The target is the bacterial LPS-assembly lipoprotein LptE: MIRCFYLALILSSCAIDTSSINNSNYKFDSTVPLDIQFHIINDLIENDASELSFSEYGVNEYKILAGNSIRPLENEIKVSLSVKAVLNSESYEFSYIIKKIYNTNELNPLAENQRKEFIVMQSLDEIIQQINMEISKIEMQSIKS

The starting design is a 63-residue minibinder with three helices: SHKKKERALKQFEQVLEIIQDYIEEKMEEEGLSEEEIEELIKKIFSQPGFQRFMKNFLKVMLQ

The two are predicted to dock like this:
């Protein structure tokens, strides 16, 4: 049953006459979780790159302790991502890091996790916007002939 | 426009290929039963990123 549904989704794609499409524009290595892959696909502006390969995705959390035992803790969240773009048969590579600091709330762990997730996704959105701008810059440079 | 819809269909196909590759990888790593595969597909379709993709895709296709 589930394999028929799975195959029906694949066959529906084939019904749109994709025989001339020979590769995917998006490639992801094992560092990029599936939900992050969807997020990138959703926010990346349409472009004419023949390949967009994403790698070295990372979220690193560093706790910053105050010297007193009662003071609130701070976290630093570092979000990183690398991209390889192939445009006009030329390869371009970029690496991005966004760091944000926020105060932890030890009284409500659920709210702290939600805040962390928000900060991670906000940082990823900033990285994606930088990727969009860089690809647009390269595309505009190719027109100058 | 037809060009915008064609690009949306191509992107939809790429998303399906990504999902297929993910499922195949998980099947190889964990030896999933058909019931476990069904649960994995439901989990993928419930992800906010996929739901946002589908919402945007349908918005383009219904223009």

The site centres on a target helix that presents hydrophobic L34, F38 and I41 beside polar D35, H39, N42 and D43. Strand residues Y26 and F28 and loop residues L44 and E46 extend it. All the structures and binding outcomes here are computed, and none has been measured. Each design is built on, and compared with, the best one so far, called the baseline.

Q: What does I19L do in the binder's first helix?

A: It is expected to hurt. I19 rests against target F38, and with leucine the binder cannot be placed reliably. Both side chains are hydrophobic and equal in size, so shape may matter here.

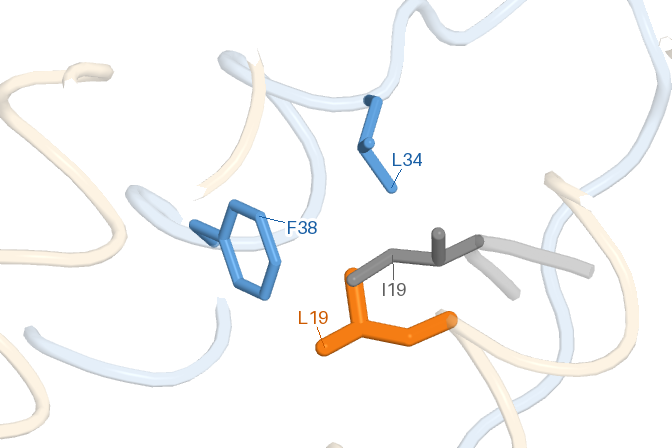
I19L near target L34 and F38, with the old side chain gray, the new one orange and target residues blue. Throughout, dashed lines are the polar contacts of just the one model drawn; the description keeps to bonds found in a majority of the models.

Q: How does Q11F+E13Q+E34D fare?

A: The combination is expected to hurt badly. Binder Q11 lies against target I41 and hydrogen-bonds to its backbone, whereas E13 only grazes the target and E34 makes no lasting contact. The new design has no dependable pose. Phenylalanine cannot make that hydrogen bond, a plausible cause, though the three mutations are not separated.

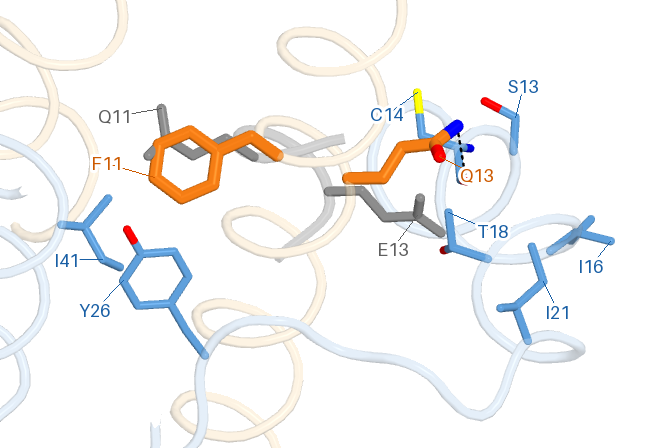
E13Q and Q11F, with target residues including I16, I21, Y26 and I41.

Q: What about Q20N+Y22M?

A: This pair is also expected to hurt a great deal. Binder Y22 covers target L34, while Q20 has no regular partner. No convincing complex emerges afterwards, perhaps because the aromatic ring is gone or because asparagine suits a helix poorly.

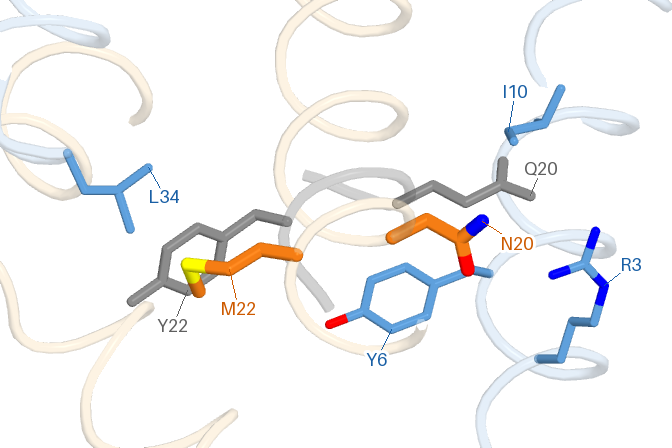
Q20N and Y22M, with target R3, Y6, I10 and L34.

Q: What follows from L9M?

A: Little change is expected, and the baseline stays. Methionine reaches target I16, where leucine had no consistent contact. The binder also shifts, and its Q11 trades the hydrogen bond to target I41's backbone for one to Y26. Gain and loss may cancel.

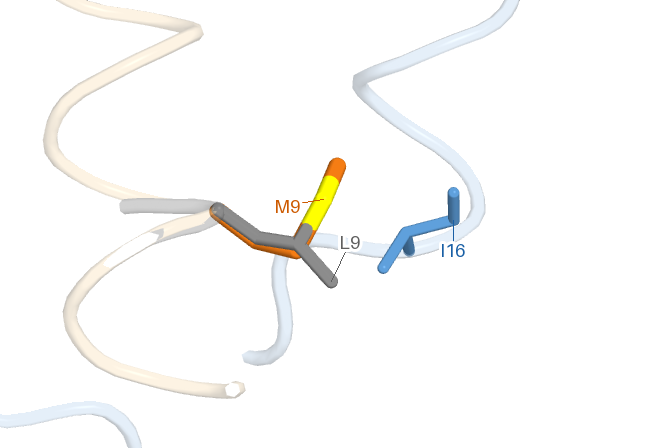
L9M beside target I16.

Q: What does Q14E do?

A: It is expected to hurt severely. Binder Q14 sits against target S24 and Y26, and glutamate leaves the placement uncertain. Since the shape hardly changes, the likely problem is a partly buried negative charge.

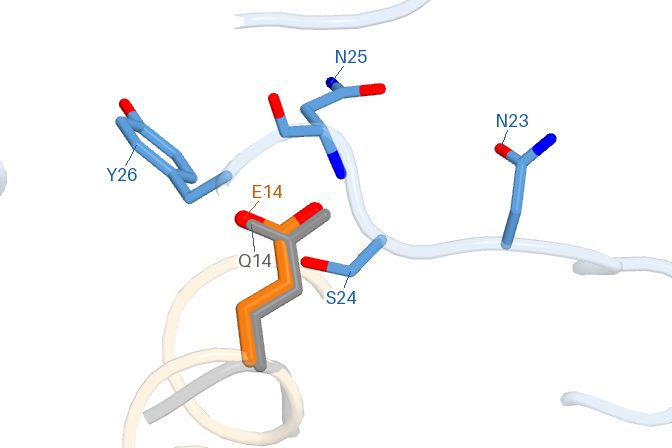
Q14E laid onto the earlier pose, near target N23, S24, N25 and Y26.

Q: How about Q47M, in the loop before the binder's third helix?

A: This mutation is expected to help greatly, and it enters the baseline. Glutamine touched only target F38, while methionine spreads across L34, D35 and F38. A flexible nonpolar chain probably covers this largely hydrophobic patch better than an amide can. Binder V15 also meets F38, and the G49 backbone gains a hydrogen bond to target D35, although binder R7 loses its bond to the backbone of target N47.

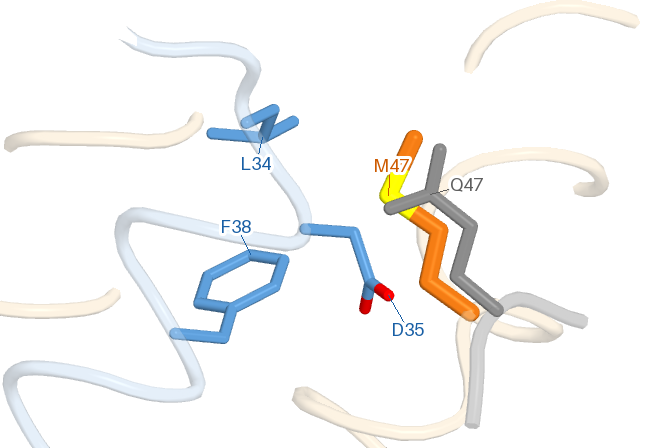
Q47M with target L34, D35 and F38.

Q: Where does R7V+Q20G lead?

A: The pair is expected to hurt. Valine still touches target E46 but lacks arginine's salt bridge, and glycine gives up a faint contact with target S13. The binder moves, and its N56 replaces G49 as a hydrogen-bond partner of target N42. Either the lost charge pair or a helix loosened by glycine could be responsible.

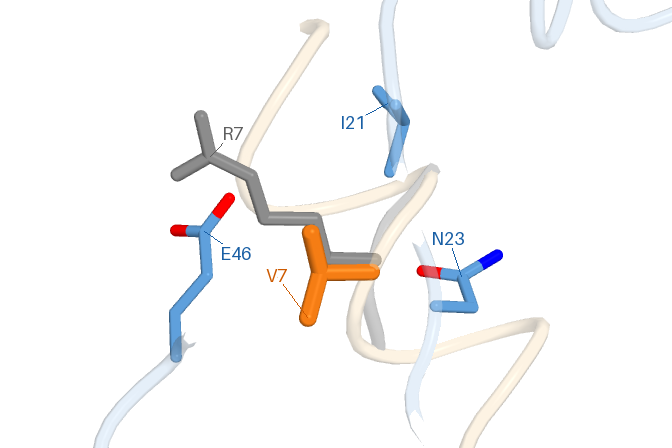
R7V near target I21, N23 and E46, with the old binder laid onto the new pose.

Q: What does E34A do in the binder's second helix?

A: It is expected to make no real difference and is not kept. Neither side chain holds a contact with the target, and a new hydrogen bond from binder R7 to the backbone of target L44 brings no evident benefit.

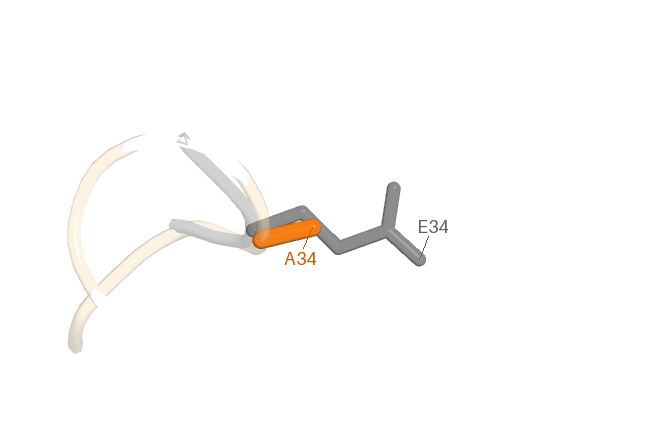
E34A, with the old binder laid onto the new pose and no target residue close enough to draw.

Q: And K10E+F50L+R52Y?

A: Together they are expected to hurt badly. Binder R52 hydrogen-bonds to target H39, forms a salt bridge with D43 and leans on N42. Tyrosine keeps only the last of these. Binder L50 still meets target F38, E10 merely brushes target I21, and the bond to target N42 again passes from G49 to N56. Losing arginine's polar contacts seems the likeliest cost, though it is not isolated.

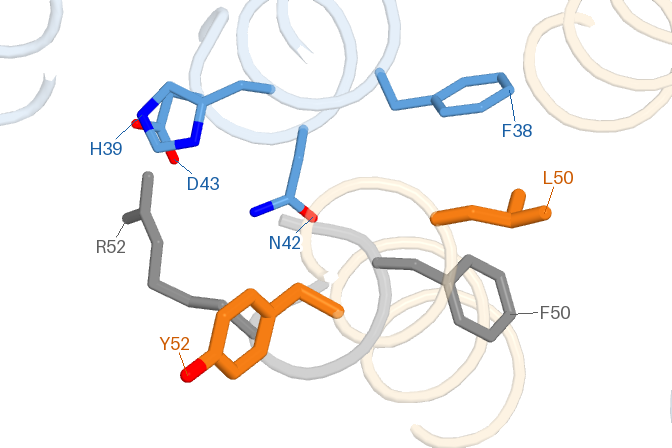
R52Y and F50L, with target F38, H39, N42 and D43.

Q: What happens with E17S+R52K?

A: Predicted binding stays about level, so the baseline stands. Lysine keeps the salt bridge to target D43 while dropping H39 and N42, and serine loses only a glancing contact with target S24. This suggests that positive charge is the main requirement at position 52.

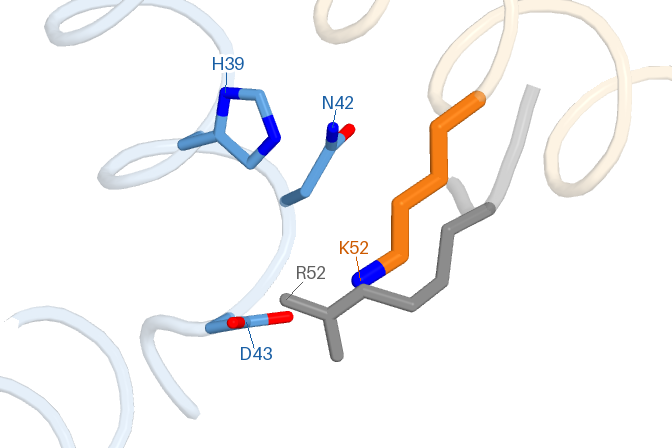
R52K with target H39, N42 and D43.

Q: How does I23M+R52Q+N56A compare?

A: This design is expected to hurt considerably. Neutral Q52 only skims target N42, with no bond to H39 or D43. Alanine removes binder N56's light touch on N42, and position 23 stays out of contact. Binder I18 gains target I41, but that apparently cannot offset the losses, of which the salt bridge is the chief suspect.

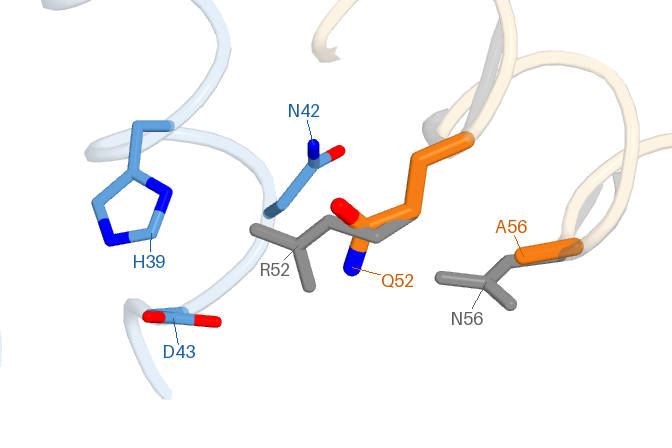
R52Q and N56A, with target H39, N42 and D43.

Q: What comes of Y22F+F50M?

A: These mutations are expected to hurt. Binder F22 still lies on target L34 and M50 on target F38, although the pose moves. With the same partners retained, the contacts do not explain the decline.

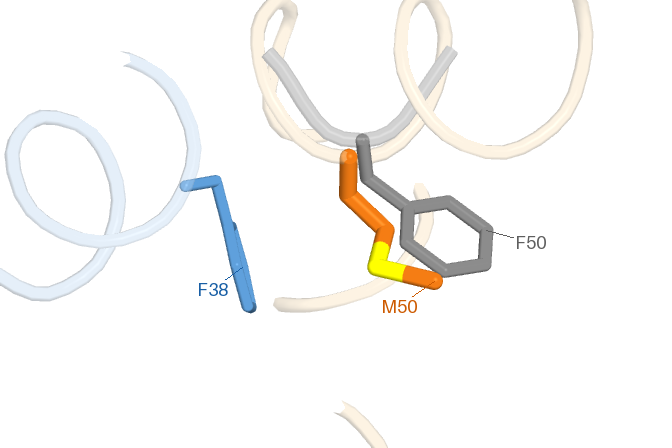
F50M beside target F38.

Q: What does Q11Y do by itself?

A: It is expected to hurt sharply. Glutamine fits against target I41, but tyrosine leaves no trustworthy pose. Taken with the design containing Q11F, this suggests that an aromatic ring fits poorly here.

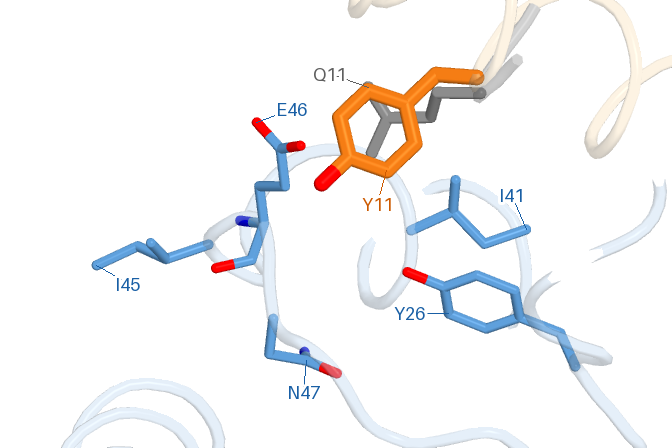
Q11Y with target Y26, I41, I45, E46 and N47.

Q: How does K3R+Q14M+I18L turn out?

A: The set is expected to help, and all three join the baseline. Binder M14 keeps glutamine's contact with target Y26 and extends to I41. L18 stays on target F28, and binder R3 has no stable partner. As the pose adjusts, binder R7 gains target L44 and I45, V15 leaves target I41, and G49 and R52 leave target N42. A nonpolar link between Y26 and I41 plausibly explains the gain, but the credit belongs to the set.

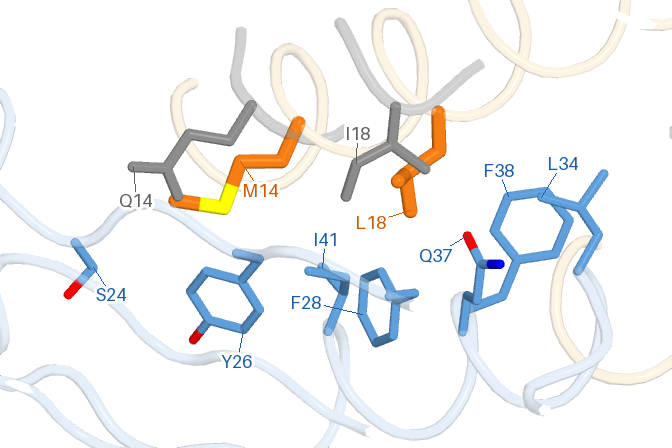
Q14M and I18L, with target residues including Y26, F28 and I41.

Q: What does R7V do alone on this baseline?

A: It is expected to be roughly neutral, and arginine stays. Valine touches target E46 but loses I45 and the hydrogen bond to L44's backbone. New contacts may compensate: binder R3 forms a salt bridge with target E46, E13 hydrogen-bonds to target T18, and binder I41 meets target Y6. The earlier cost of R7V+Q20G could therefore reflect the glycine or the different background.

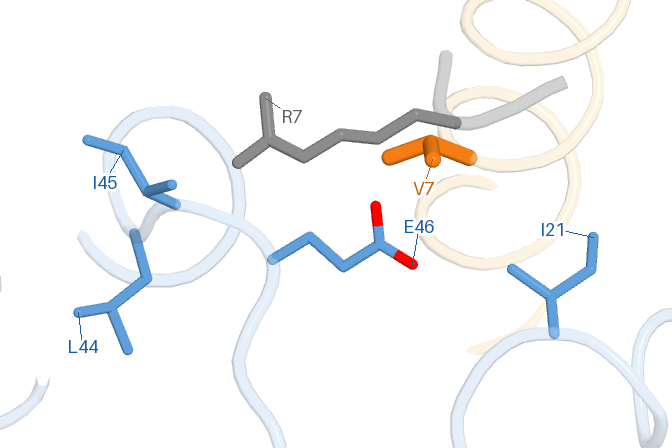
R7V with target I21, L44, I45 and E46.

Q: What about R7L+E38L+R52E?

A: The three are expected to hurt greatly. Binder E52 loses the bonds to target H39 and D43, and its charge probably repels D43. L7 retains only target E46, much as valine did, and L38 makes no lasting contact. The binder shifts, and its M14 leaves target I41. The charge reversal fits the pattern at position 52, although the other mutations may contribute.

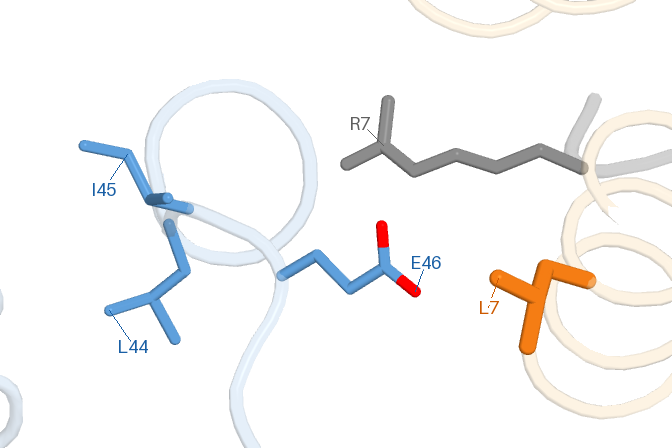
R7L with target L44, I45 and E46.

Q: What is the effect of E38R?

A: No appreciable change is expected, and it is not adopted. Neither glutamate nor arginine engages the target consistently in this comparison, which may be why either charge is tolerated.

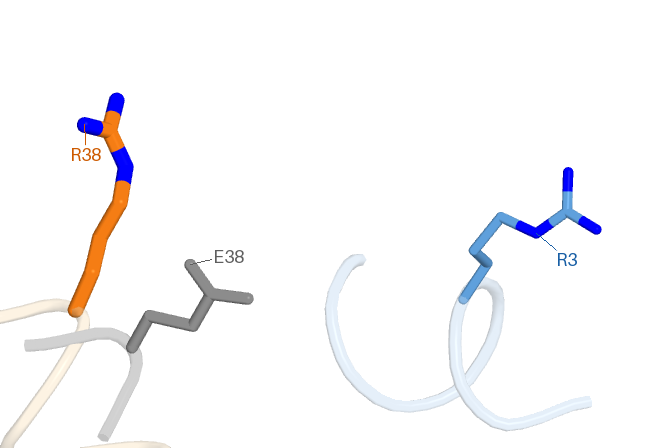
E38R near target R3.

Q: How does Y22S+E34S+F53E do?

A: It is expected to hurt heavily. Binder Y22 rested on target L34 and F53 on target N42, while E34 had no partner. With both rings removed, no reliable complex is predicted. Lost packing, and a new negative charge near target D43, are reasonable but unseparated explanations.

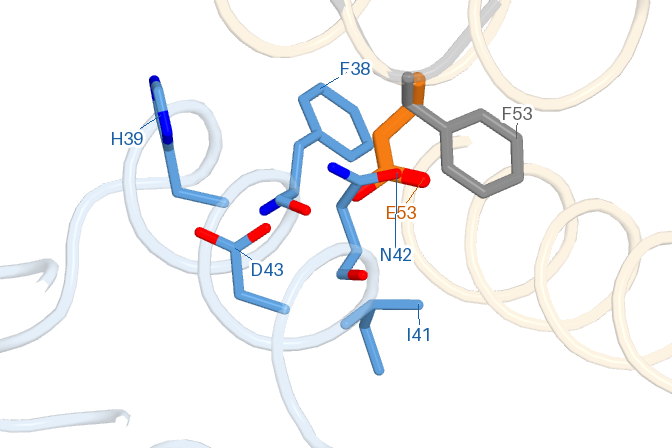
F53E laid onto the earlier pose, with target F38, H39, I41, N42 and D43.

Q: What happens with Q11K+M14I?

A: The pair is expected to help and becomes the baseline. Binder Q11 hydrogen-bonded to the backbone of target I41, whereas lysine bonds to the backbones of I41, N42 and L44 and also lies along I41. Its ammonium group probably suits the carbonyls exposed at the end of the target helix. I14 keeps methionine's partners, target Y26 and I41. Elsewhere, binder I41 reaches target Y6, and R7 lets go of target L44 and I45. The contacts point to lysine, but neither mutation is tested alone.

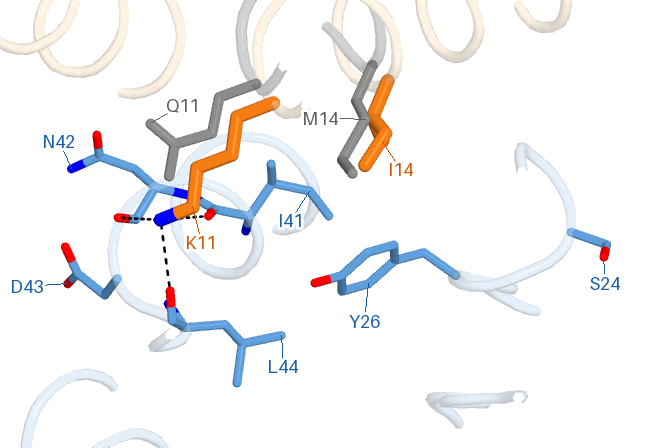
Q11K and M14I, with target S24, Y26, I41, N42, D43 and L44.

The best design overall carries K3R+Q11K+Q14I+I18L+Q47M and is predicted to bind far better than the start, with a confidently modelled interface: SHRKKERALKKFEIVLELIQDYIEEKMEEEGLSEEEIEELIKKIFSMPGFQRFMKNFLKVMLQ

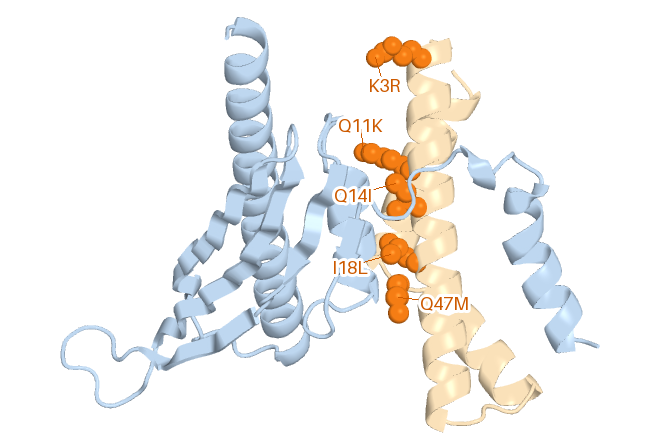
The final complex, with the target pale blue, the binder pale orange and side chains that differ from the start as orange spheres.

Against LptE, the predictions favor broad hydrophobic cover of target L34 and F38, supplied by binder V15, I19, Y22, I44, M47 and F50. Methionine at 47 has the clearest individual support. They also favor nonpolar side chains at 14 and 18, facing target Y26, I41 and F28, although that evidence comes from combined mutations.

Beside this patch, the predictions favor two positive charges: lysine at 11 for the backbone at the end of the target helix, and arginine or lysine at 52 for target D43. Binder positions 9, 34 and 38 tolerate the single mutations tried, as does 7 on a later baseline. The changes to avoid are aromatic rings at 11, glutamate at 14, leucine at 19 and loss of positive charge at 52. Designs that replace binder Q20, Y22, F50 or F53 are also expected to bind less well, though none of those replacements is tested alone.